Antibody substitutions at the surface of a transposase

The surface covered by this antibody Fv joins the amino-terminal stretch of a transposase, a nearby acidic loop and a largely hydrophobic helical face. All structures and binding outcomes here were computed, with no experimental measurements behind them.

Target sequence: MDILRHSYRKKGQIEFWFDEFPHSPAVLTPIRHYYFVRYVKWSRHDPPVTRKDLEKMEILANTMLGTLQDYRKRKAYKSPLS

Starting binder: VH: QVQLVQSGAEVKKPGASVKVSCKASGYTFTGYKMHWVRQAPGQGLEYMGWINPRNGRTNYAQKFQGRVTMTRDTSISTVYMEVRRLRSDDTAVYYCATIGRRAAVWGQGTLVTVSS VL: DIVMTQSPSSLSASVGDRVTITCRASQNIEFLLHWYQHEPGKAPKLLIYAADKLAGGVTSRFSGSGSGTDFTLTISTLQPEDFATYYCLQSAGLTFTFGGGTKVDIK

Backbone model:
Amino acid sequence: MDILRHSYRKKGQIEFWFDEFPHSPAVLTPIRHYYFVRYVKWSRHDPPVTRKDLEKMEILANTMLGTLQDYRKRKAYKSPLS
Amino acid sequence: QVQLVQSGAEVKKPGASVKVSCKASGYTFTGYKMHWVRQAPGQGLEYMGWINPRNGRTNYAQKFQGRVTMTRDTSISTVYMEVRRLRSDDTAVYYCATIGRRAAVWGQGTLVTVSS
Amino acid sequence: DIVMTQSPSSLSASVGDRVTITCRASQNIEFLLHWYQHEPGKAPKLLIYAADKLAGGVTSRFSGSGSGTDFTLTISTLQPEDFATYYCLQSAGLTFTFGGGTKVDIK
């Protein structure tokens, strides 16, 4: 998985397109020191997005944004049900 | 047809500066960071740093902090890399590249020779 | 800085041999490890990206594996065009780091 492009949104959110999901941008939301995927604008032209895919998206985005170390230490929103 | 075309070879004396250009074509110039890598004779590839062409933000490898400056001119899709206070051990081939990504493209390389 | 320790630094092999090259990162770099082939006088060529993904136009003789800190490049059946120097590259840090390289020479 690799990033194709990104676009900045309001409230510090960033949309990312990934090569494995070219029609389904992920919306990343900042939380203090890193970013997490809030939701994916999924298209039926793309494969289903798995939990493992979401983790890769978050790793790639935080790496590009310079926040990967904080992401790995303080990934607070990986609850079983959230 | 993504292409990175670098400026020609240069010969410099110790203490001088060199500025290498890298002109991009065939893709959205502001959409990708541009990285610089060098290879001294008989040595491995050495990472120097990157510039974000959209906003001009840079990050340099620790070894090059304070001696290297990267800039860009978005009107001609060109990045520049300058090494100051040249020493003989700065003799190398310098590359611009889009690396760390699936779509990796490299410039042809620029030989910089530093000799007294 | 993330240190990449690549081994071996050189090896001699014959056409048809299986070649294995390793890289170890000084910290967890997830899957953000890439492999390059470099011949003198040419630009480096991407072989593998994101630890195990084959780059476009690259023969399936090349494969990558690993995650976290330990990574492997494998050439299943060495060909005459594969005698080159190979580098791993990490892209997890704010700046990147190459391994020291592995020169593959004819035996």

Numbering is sequential along each chain. Initially, VH Lys33 hydrogen-bonded to the backbone of target Met64, VH CDR3 met the amino terminus, and VL CDR1 lay against the helical face.

Round 1 changed VH arginine 102 to lysine, VL asparagine 28 to lysine and VL leucine 94 to serine. Arg102 had touched target Asp2 and formed a salt bridge with Asp19, Asn28 had met target Arg72, and Leu94 target Gly66. This form was predicted to grip the target far less tightly than the start. No reliable pose emerged. Lysine keeps arginine's charge but lacks its broad hydrogen-bonding group, a possible contributor.

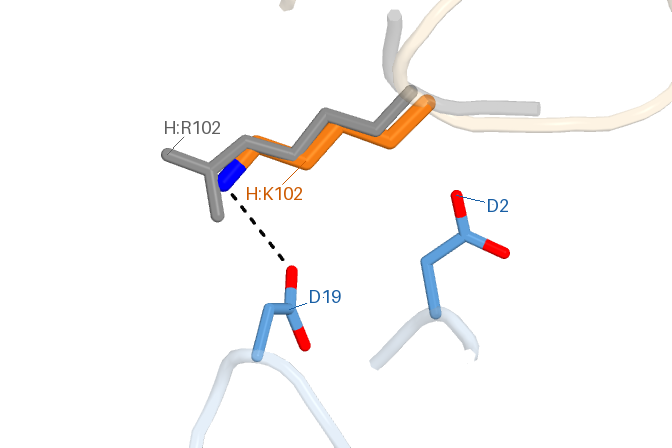
VH arginine 102 to lysine near target Asp2 and Asp19, with the old side chain gray, the new one orange and target residues blue. The close-ups each come from a single predicted structure, whose polar contacts are dashed; a bond that most other predictions lack is treated as absent in the text.

Round 2 changed VH arginine 101 to tyrosine and VL tyrosine 49 to phenylalanine. Arg101 had hydrogen-bonded to the backbone of target Ile3, while Tyr49 grazed target Asp19. The variant was predicted to be a far worse binder than the start. Its placement was uncertain, so the loss of polar groups near target acids is only a possible explanation.

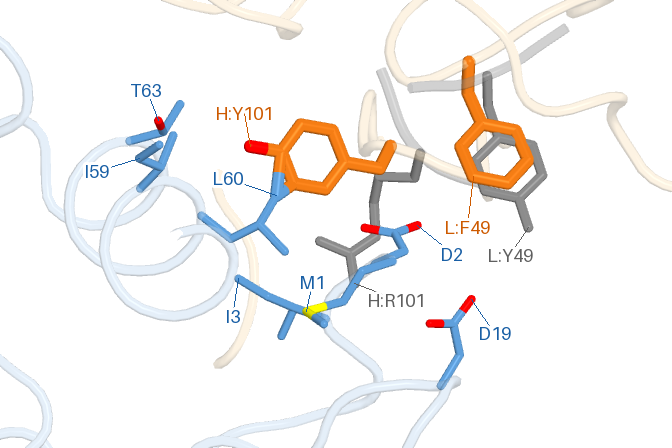
VH arginine 101 to tyrosine and VL tyrosine 49 to phenylalanine, near target Asp2, Ile3 and Asp19.

Round 3 changed VH isoleucine 99, which had no stable target contact, to leucine, and VL leucine 94, which rested on target Gly66, to valine. The pair likely favored complex formation, and both were carried forward. Neither new residue held a contact, but VH Arg54 gained a hydrogen bond to target Tyr8 and VH Arg101 a salt bridge to target Asp2. The benefit was probably indirect.

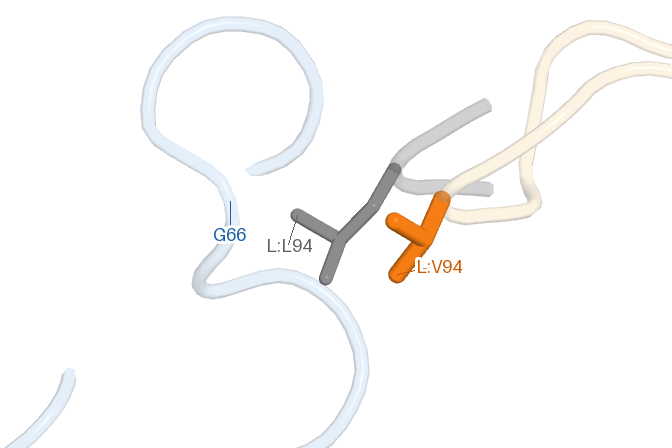
VL leucine 94 to valine beside target Gly66.

Round 4 changed VH arginine 102, the partner of target Asp2 and Asp19, to histidine, and VL phenylalanine 31, which lay against target Lys56, Ile59 and Leu60, to tyrosine. Think of this as a large predicted downgrade from the best design so far. The complex could not be modelled with confidence. Histidine is short and mostly neutral, while tyrosine brings a hydroxyl to a greasy patch; either could have hurt.

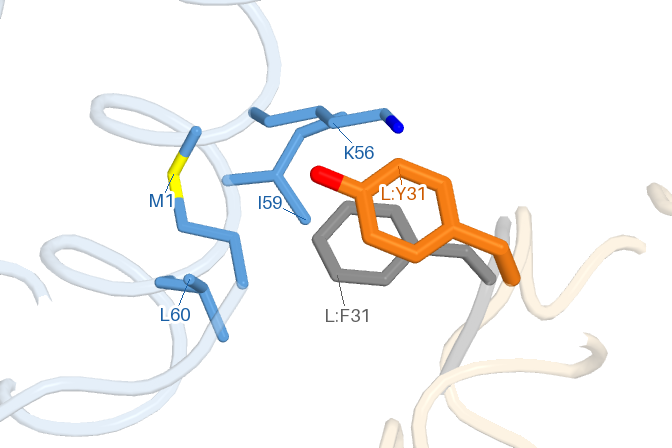
VL phenylalanine 31 to tyrosine, overlaid on the earlier pose near target Lys56, Ile59 and Leu60.

Round 5 changed VH arginine 102, still bridging to target Asp19, to leucine, and VL serine 91, which brushed target Thr63, to threonine. This form was expected to grip far less tightly than the best design so far. No dependable arrangement was found. Leucine cannot pair with an aspartate, making it the likelier cause.

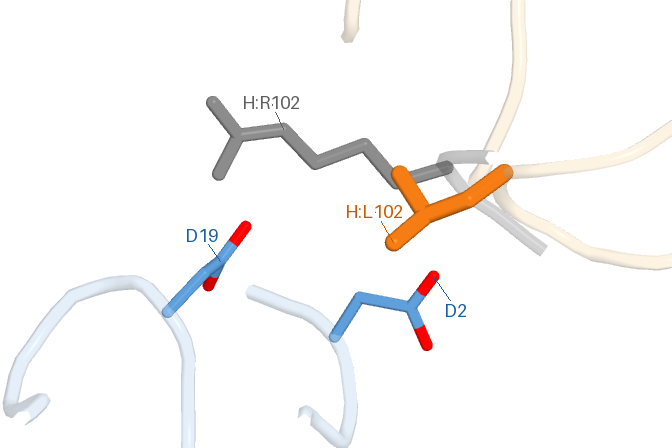
VH arginine 102 to leucine near target Asp2 and Asp19.

Round 6 changed VH leucine 99 to glycine, VH alanine 103 to leucine and VL glutamate 30 to phenylalanine. Leu99 had no lasting contact, Ala103 skimmed target Asp2, and Glu30 touched target Ile59 and paired with Arg72. The variant was a far worse predicted binder than the best design so far. Phe30 lay against target Ile59, Leu68 and Arg72, and VH Arg102 took over the Asp2 salt bridge from VH Arg101, while VH Arg54 left target Tyr8. Rearrangement of VH may have outweighed the added packing.

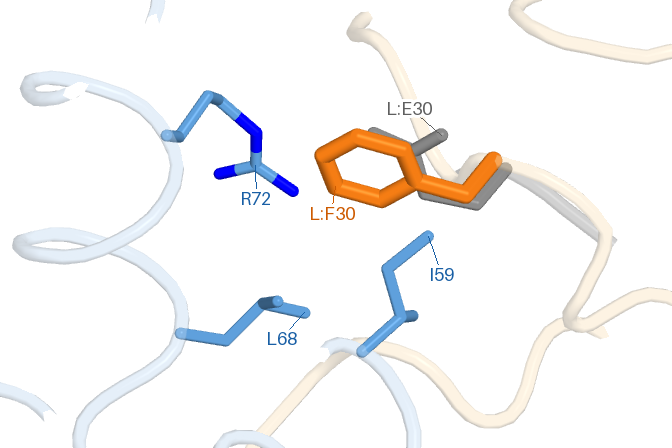
VL glutamate 30 to phenylalanine near target Ile59, Leu68 and Arg72.

Round 7 changed VL glutamate 30, the partner of target Arg72, to glutamine, and VL tyrosine 49, now hydrogen-bonded to target Asp19, to histidine. These likely disfavored complex formation strongly, and the best design so far stood. The pose was unresolved. Glutamine gives up the charge without adding hydrophobic surface, and histidine may not reach the aspartate.

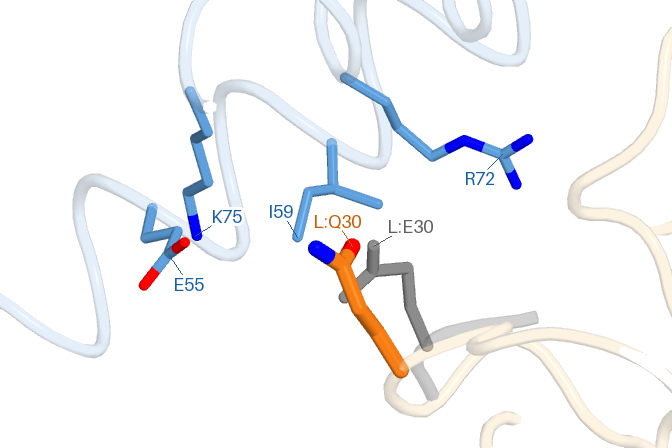
VL glutamate 30 to glutamine near target Ile59 and Arg72.

Round 8 changed VH glycine 31, without a regular contact, to serine, and VH alanine 103, at the edge of target Asp2, to leucine. Think of the pair as a large computed downgrade from the best design so far. Ser31 only grazed target Leu4, and VL Lys53 came near the like-charged target Lys56. As in round 6, VH Arg102 replaced VH Arg101 at target Asp2 and the target Tyr8 contact vanished, suggesting that Leu103 reshaped the loop.

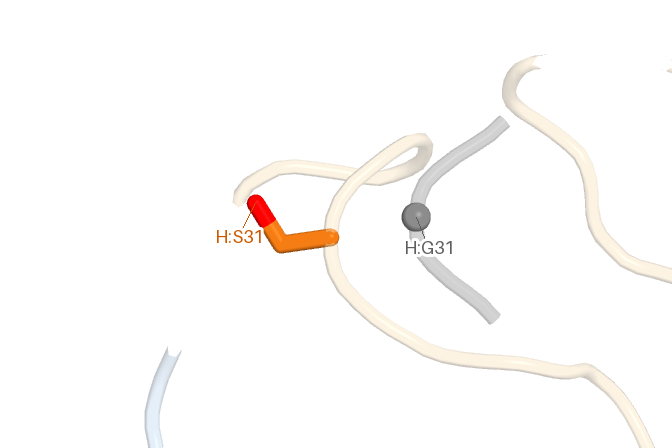
VH glycine 31 to serine, with no target residue close enough to draw.

Round 9 changed VL asparagine 28 to aspartate and VL glutamate 30 to tyrosine. Asn28 had hydrogen-bonded through its backbone to target Arg72, and Glu30 had met target Ile59 and Arg72. This form was predicted to grip more tightly than the best design so far, and both substitutions were kept. Asp28 retained the backbone bond, while Tyr30 spread across target Ile59, Leu68 and Arg72. Aromatic packing plausibly repaid the lost salt bridge, with Asp28 keeping a negative charge nearby.

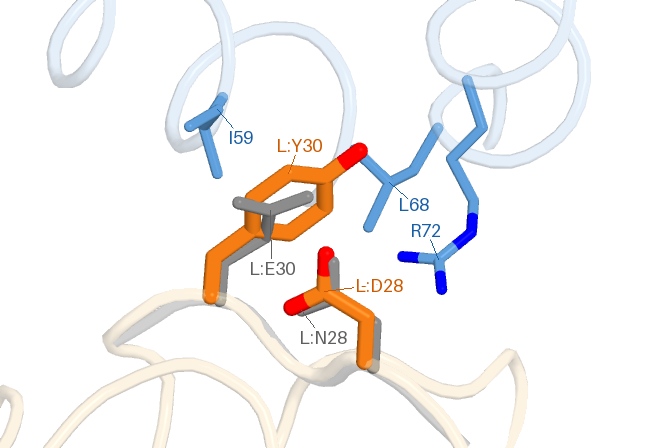
VL glutamate 30 to tyrosine and asparagine 28 to aspartate, near target Ile59, Leu68 and Arg72.

Round 10 changed VH tyrosine 32, which brushed target Leu4, to glutamine, and VH arginine 101, which held target Asp2 and the Ile3 backbone, to leucine. The variant was modelled as a far worse binder than the best design so far. The pose shifted, VL picked up contacts with target Gln69, and VH Arg102 lost its bonds to target Asp2 and Asp19. The acidic region had apparently lost its anchors.

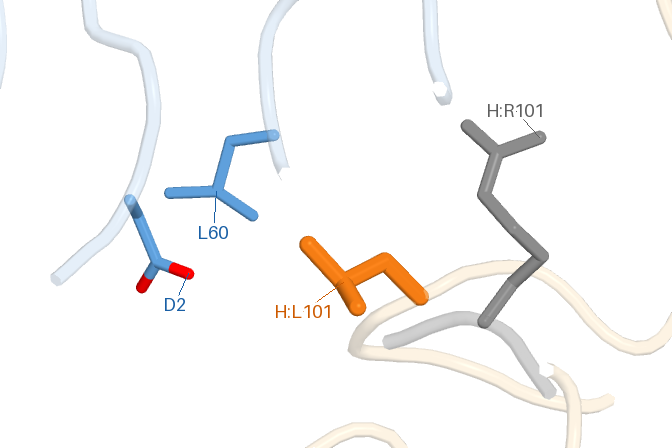
VH arginine 101 to leucine near target Asp2 and Leu60, with the old binder overlaid on the new pose.

Round 11 changed VH alanine 103, lightly touching target Asp2, to proline, and VL aspartate 28, backbone-bonded to target Arg72, to asparagine. The pair likely disfavored complex formation by a wide margin and was dropped. No trustworthy pose resulted. Earlier designs had accommodated Asn28, so suspicion falls on proline constraining the backbone beside VH Arg102.

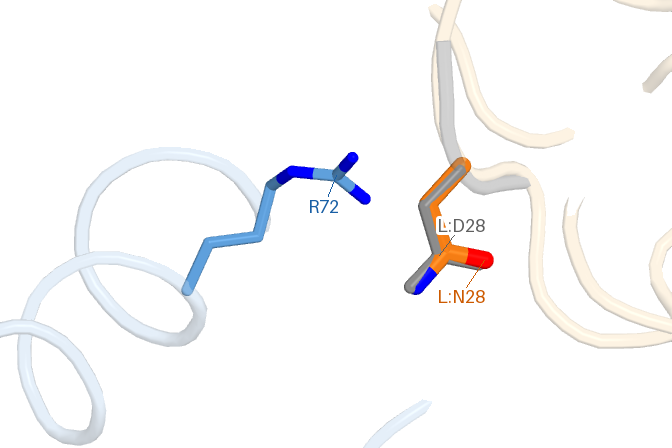
VL aspartate 28 to asparagine, overlaid on the earlier pose beside target Arg72.

Round 12 changed VL tyrosine 30 to aspartate, VL tyrosine 49 to phenylalanine and VL alanine 92 to threonine. Tyr30 had covered target Ile59, Leu68 and Arg72, Tyr49 had bonded to target Asp19, and Ala92 had skimmed target Leu68. Think of these as a steep predicted downgrade from the best design so far. The binder had no clear placement, perhaps because both a packing ring and a bonding hydroxyl were gone.

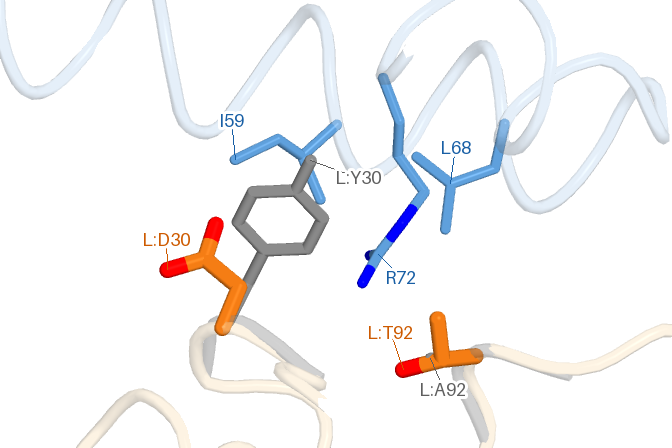
VL tyrosine 30 to aspartate and alanine 92 to threonine, overlaid on the earlier pose near target Ile59, Leu68 and Arg72.

Round 13 changed VH arginine 54 to isoleucine, VL alanine 50 to serine and VL lysine 53 to methionine. Arg54 and Ala50 had lightly touched target Tyr8 and Met1 respectively, and Lys53 had paired with target Glu20. This form was predicted to grip much less tightly than the best design so far. Ser50 hydrogen-bonded to the target Met1 backbone, but Ile54 held no contact and Met53 only grazed target Met1 and Glu20. The new bond probably could not repay those losses.

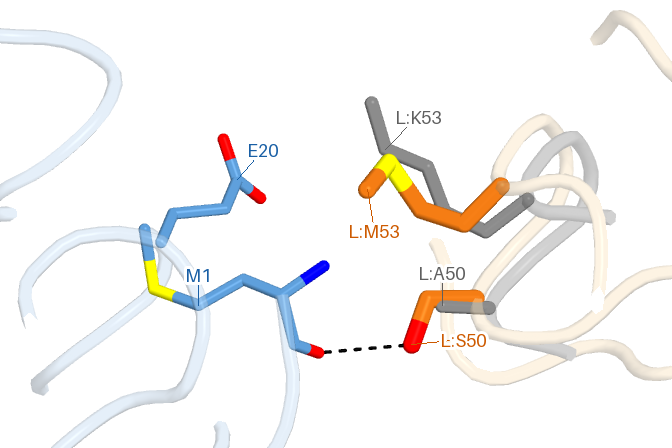
VL lysine 53 to methionine and alanine 50 to serine, near target Met1 and Glu20.

Round 14 changed VH arginine 101, paired with target Asp2, to alanine, and VL tyrosine 30, lying across target Ile59, Leu68 and Arg72, to glutamate. The variant was expected to be a far worse binder than the best design so far. Its pose was indeterminate. Glu30 had been accommodated before, so stripping back the side chain at VH 101 may have mattered more.

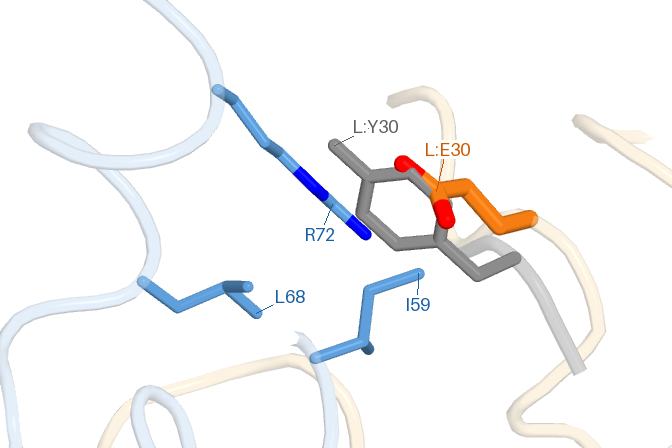
VL tyrosine 30 to glutamate near target Ile59, Leu68 and Arg72.

Round 15 changed VL phenylalanine 31 to glutamate and VL leucine 32 to glutamine. Together the old residues had covered target Lys56, Ile59, Leu60 and Thr63. The pair likely disfavored complex formation heavily and was not retained. No convincing complex formed in the model, consistent with the cost of burying polar groups against a hydrophobic helix.

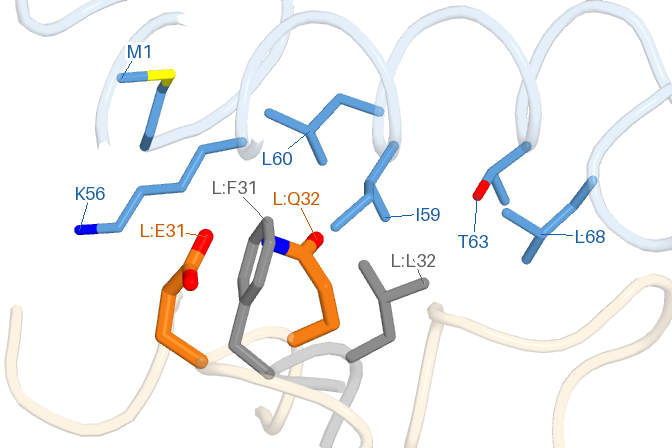
VL phenylalanine 31 to glutamate and leucine 32 to glutamine, near target Lys56, Ile59, Leu60 and Thr63.

Round 16 changed VH tyrosine 32 to glutamine, VH arginine 101 to leucine and VH alanine 103 to leucine. Tyr32 had brushed target Leu4, Arg101 had held target Asp2 and Ile3, and Ala103 had skimmed Asp2. Think of these as a predicted upgrade over the best design so far; all were carried forward. Gln32 hydrogen-bonded to the target Leu4 backbone, while Leu101 rested on target Thr63 and bonded through its backbone to Asp2. VH Arg102 moved its salt bridge from target Asp19 to Asp2. Only Leu103 distinguished this variant from round 10, yet it had no stable target contact. It probably steered Arg102 toward Asp2, which helped once Arg101 no longer competed there.

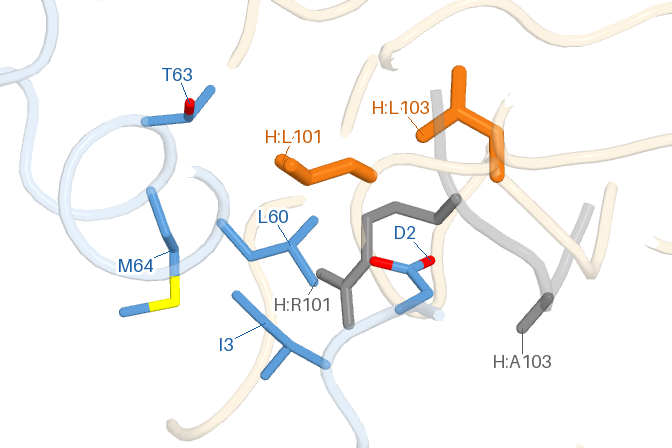
VH arginine 101 to leucine and alanine 103 to leucine, near target Asp2, Ile3 and Thr63.

Round 17 changed VH leucine 99, which grazed target Asp2, to valine, and VH leucine 101, which met target Asp2 and Thr63, to arginine. This form was predicted to grip far less tightly than the best design so far. Both positions kept their contacts, and VL Leu32 added packing on target Leu60, so the contacts do not explain the drop. Arg101 had also fared poorly beside Leu103 in rounds 6 and 8.

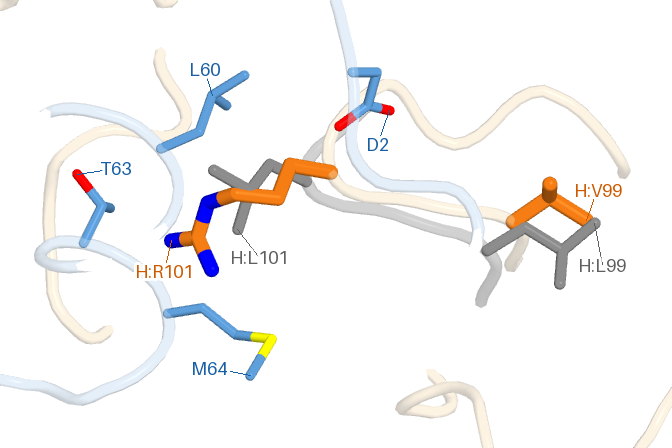
VH leucine 101 to arginine and leucine 99 to valine, near target Asp2 and Thr63.

Round 18 changed VH leucine 101 to proline and VH arginine 102 to aspartate. Both had bonded through their backbones to target Asp2, with Leu101 also touching target Thr63 and Arg102 supplying the salt bridge. The variant was a far worse predicted binder than the best design so far. No credible pose remained. Proline lacks a backbone hydrogen to donate, and aspartate would be expected to repel target Asp2.

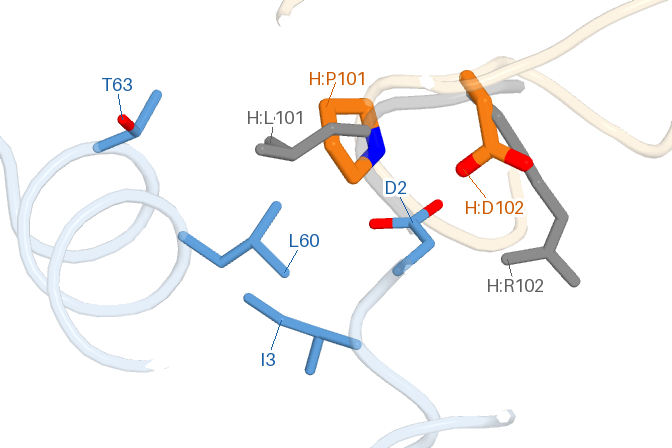
VH leucine 101 to proline and arginine 102 to aspartate, overlaid on the earlier pose near target Asp2 and Thr63.

The best design overall came from round 16, with a confidently modelled interface and far better predicted binding than the start. It carried VH Gln32, Leu99, Leu101 and Leu103, and VL Asp28, Tyr30 and Val94.

Final binder: VH: QVQLVQSGAEVKKPGASVKVSCKASGYTFTGQKMHWVRQAPGQGLEYMGWINPRNGRTNYAQKFQGRVTMTRDTSISTVYMEVRRLRSDDTAVYYCATLGLRLAVWGQGTLVTVSS VL: DIVMTQSPSSLSASVGDRVTITCRASQDIYFLLHWYQHEPGKAPKLLIYAADKLAGGVTSRFSGSGSGTDFTLTISTLQPEDFATYYCLQSAGVTFTFGGGTKVDIK

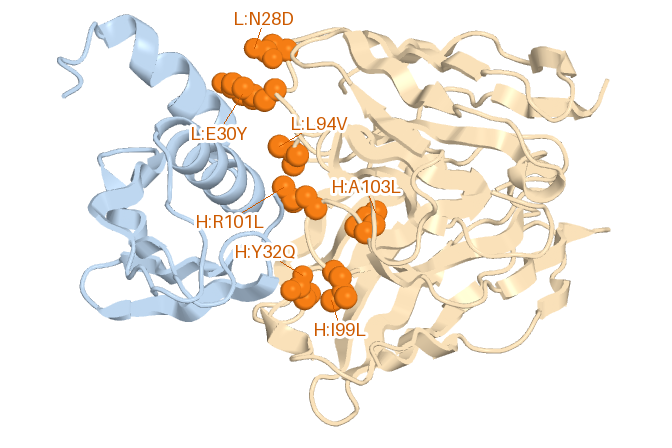
The whole final complex, with the target pale blue, the binder pale orange and side chains that differ from the start as orange spheres.

On the target's acidic side, the predictions favor arginine at VH 102 for Asp2, tyrosine at VL 49 for Asp19 and lysine at VL 53 for Glu20. On its helical face, they favor aromatic and hydrophobic side chains at VL Tyr30, Phe31 and Leu32, with VL Asp28 beside target Arg72. Hydrogen bonds from VH Gln32, Lys33 and Arg54 to target Leu4, Met64 and Tyr8 complete the modelled interface.

The predictions also favor leucines at VH 101 and 103 as a pair, alongside VH Gln32. They argue against removing the charge or the arginine group at VH 102, dropping tyrosine at VL 49, adding polar groups at VL 31 and 32, or placing proline in VH CDR3. Because substitutions were always tested in groups, these preferences are firmer for combinations than for single residues.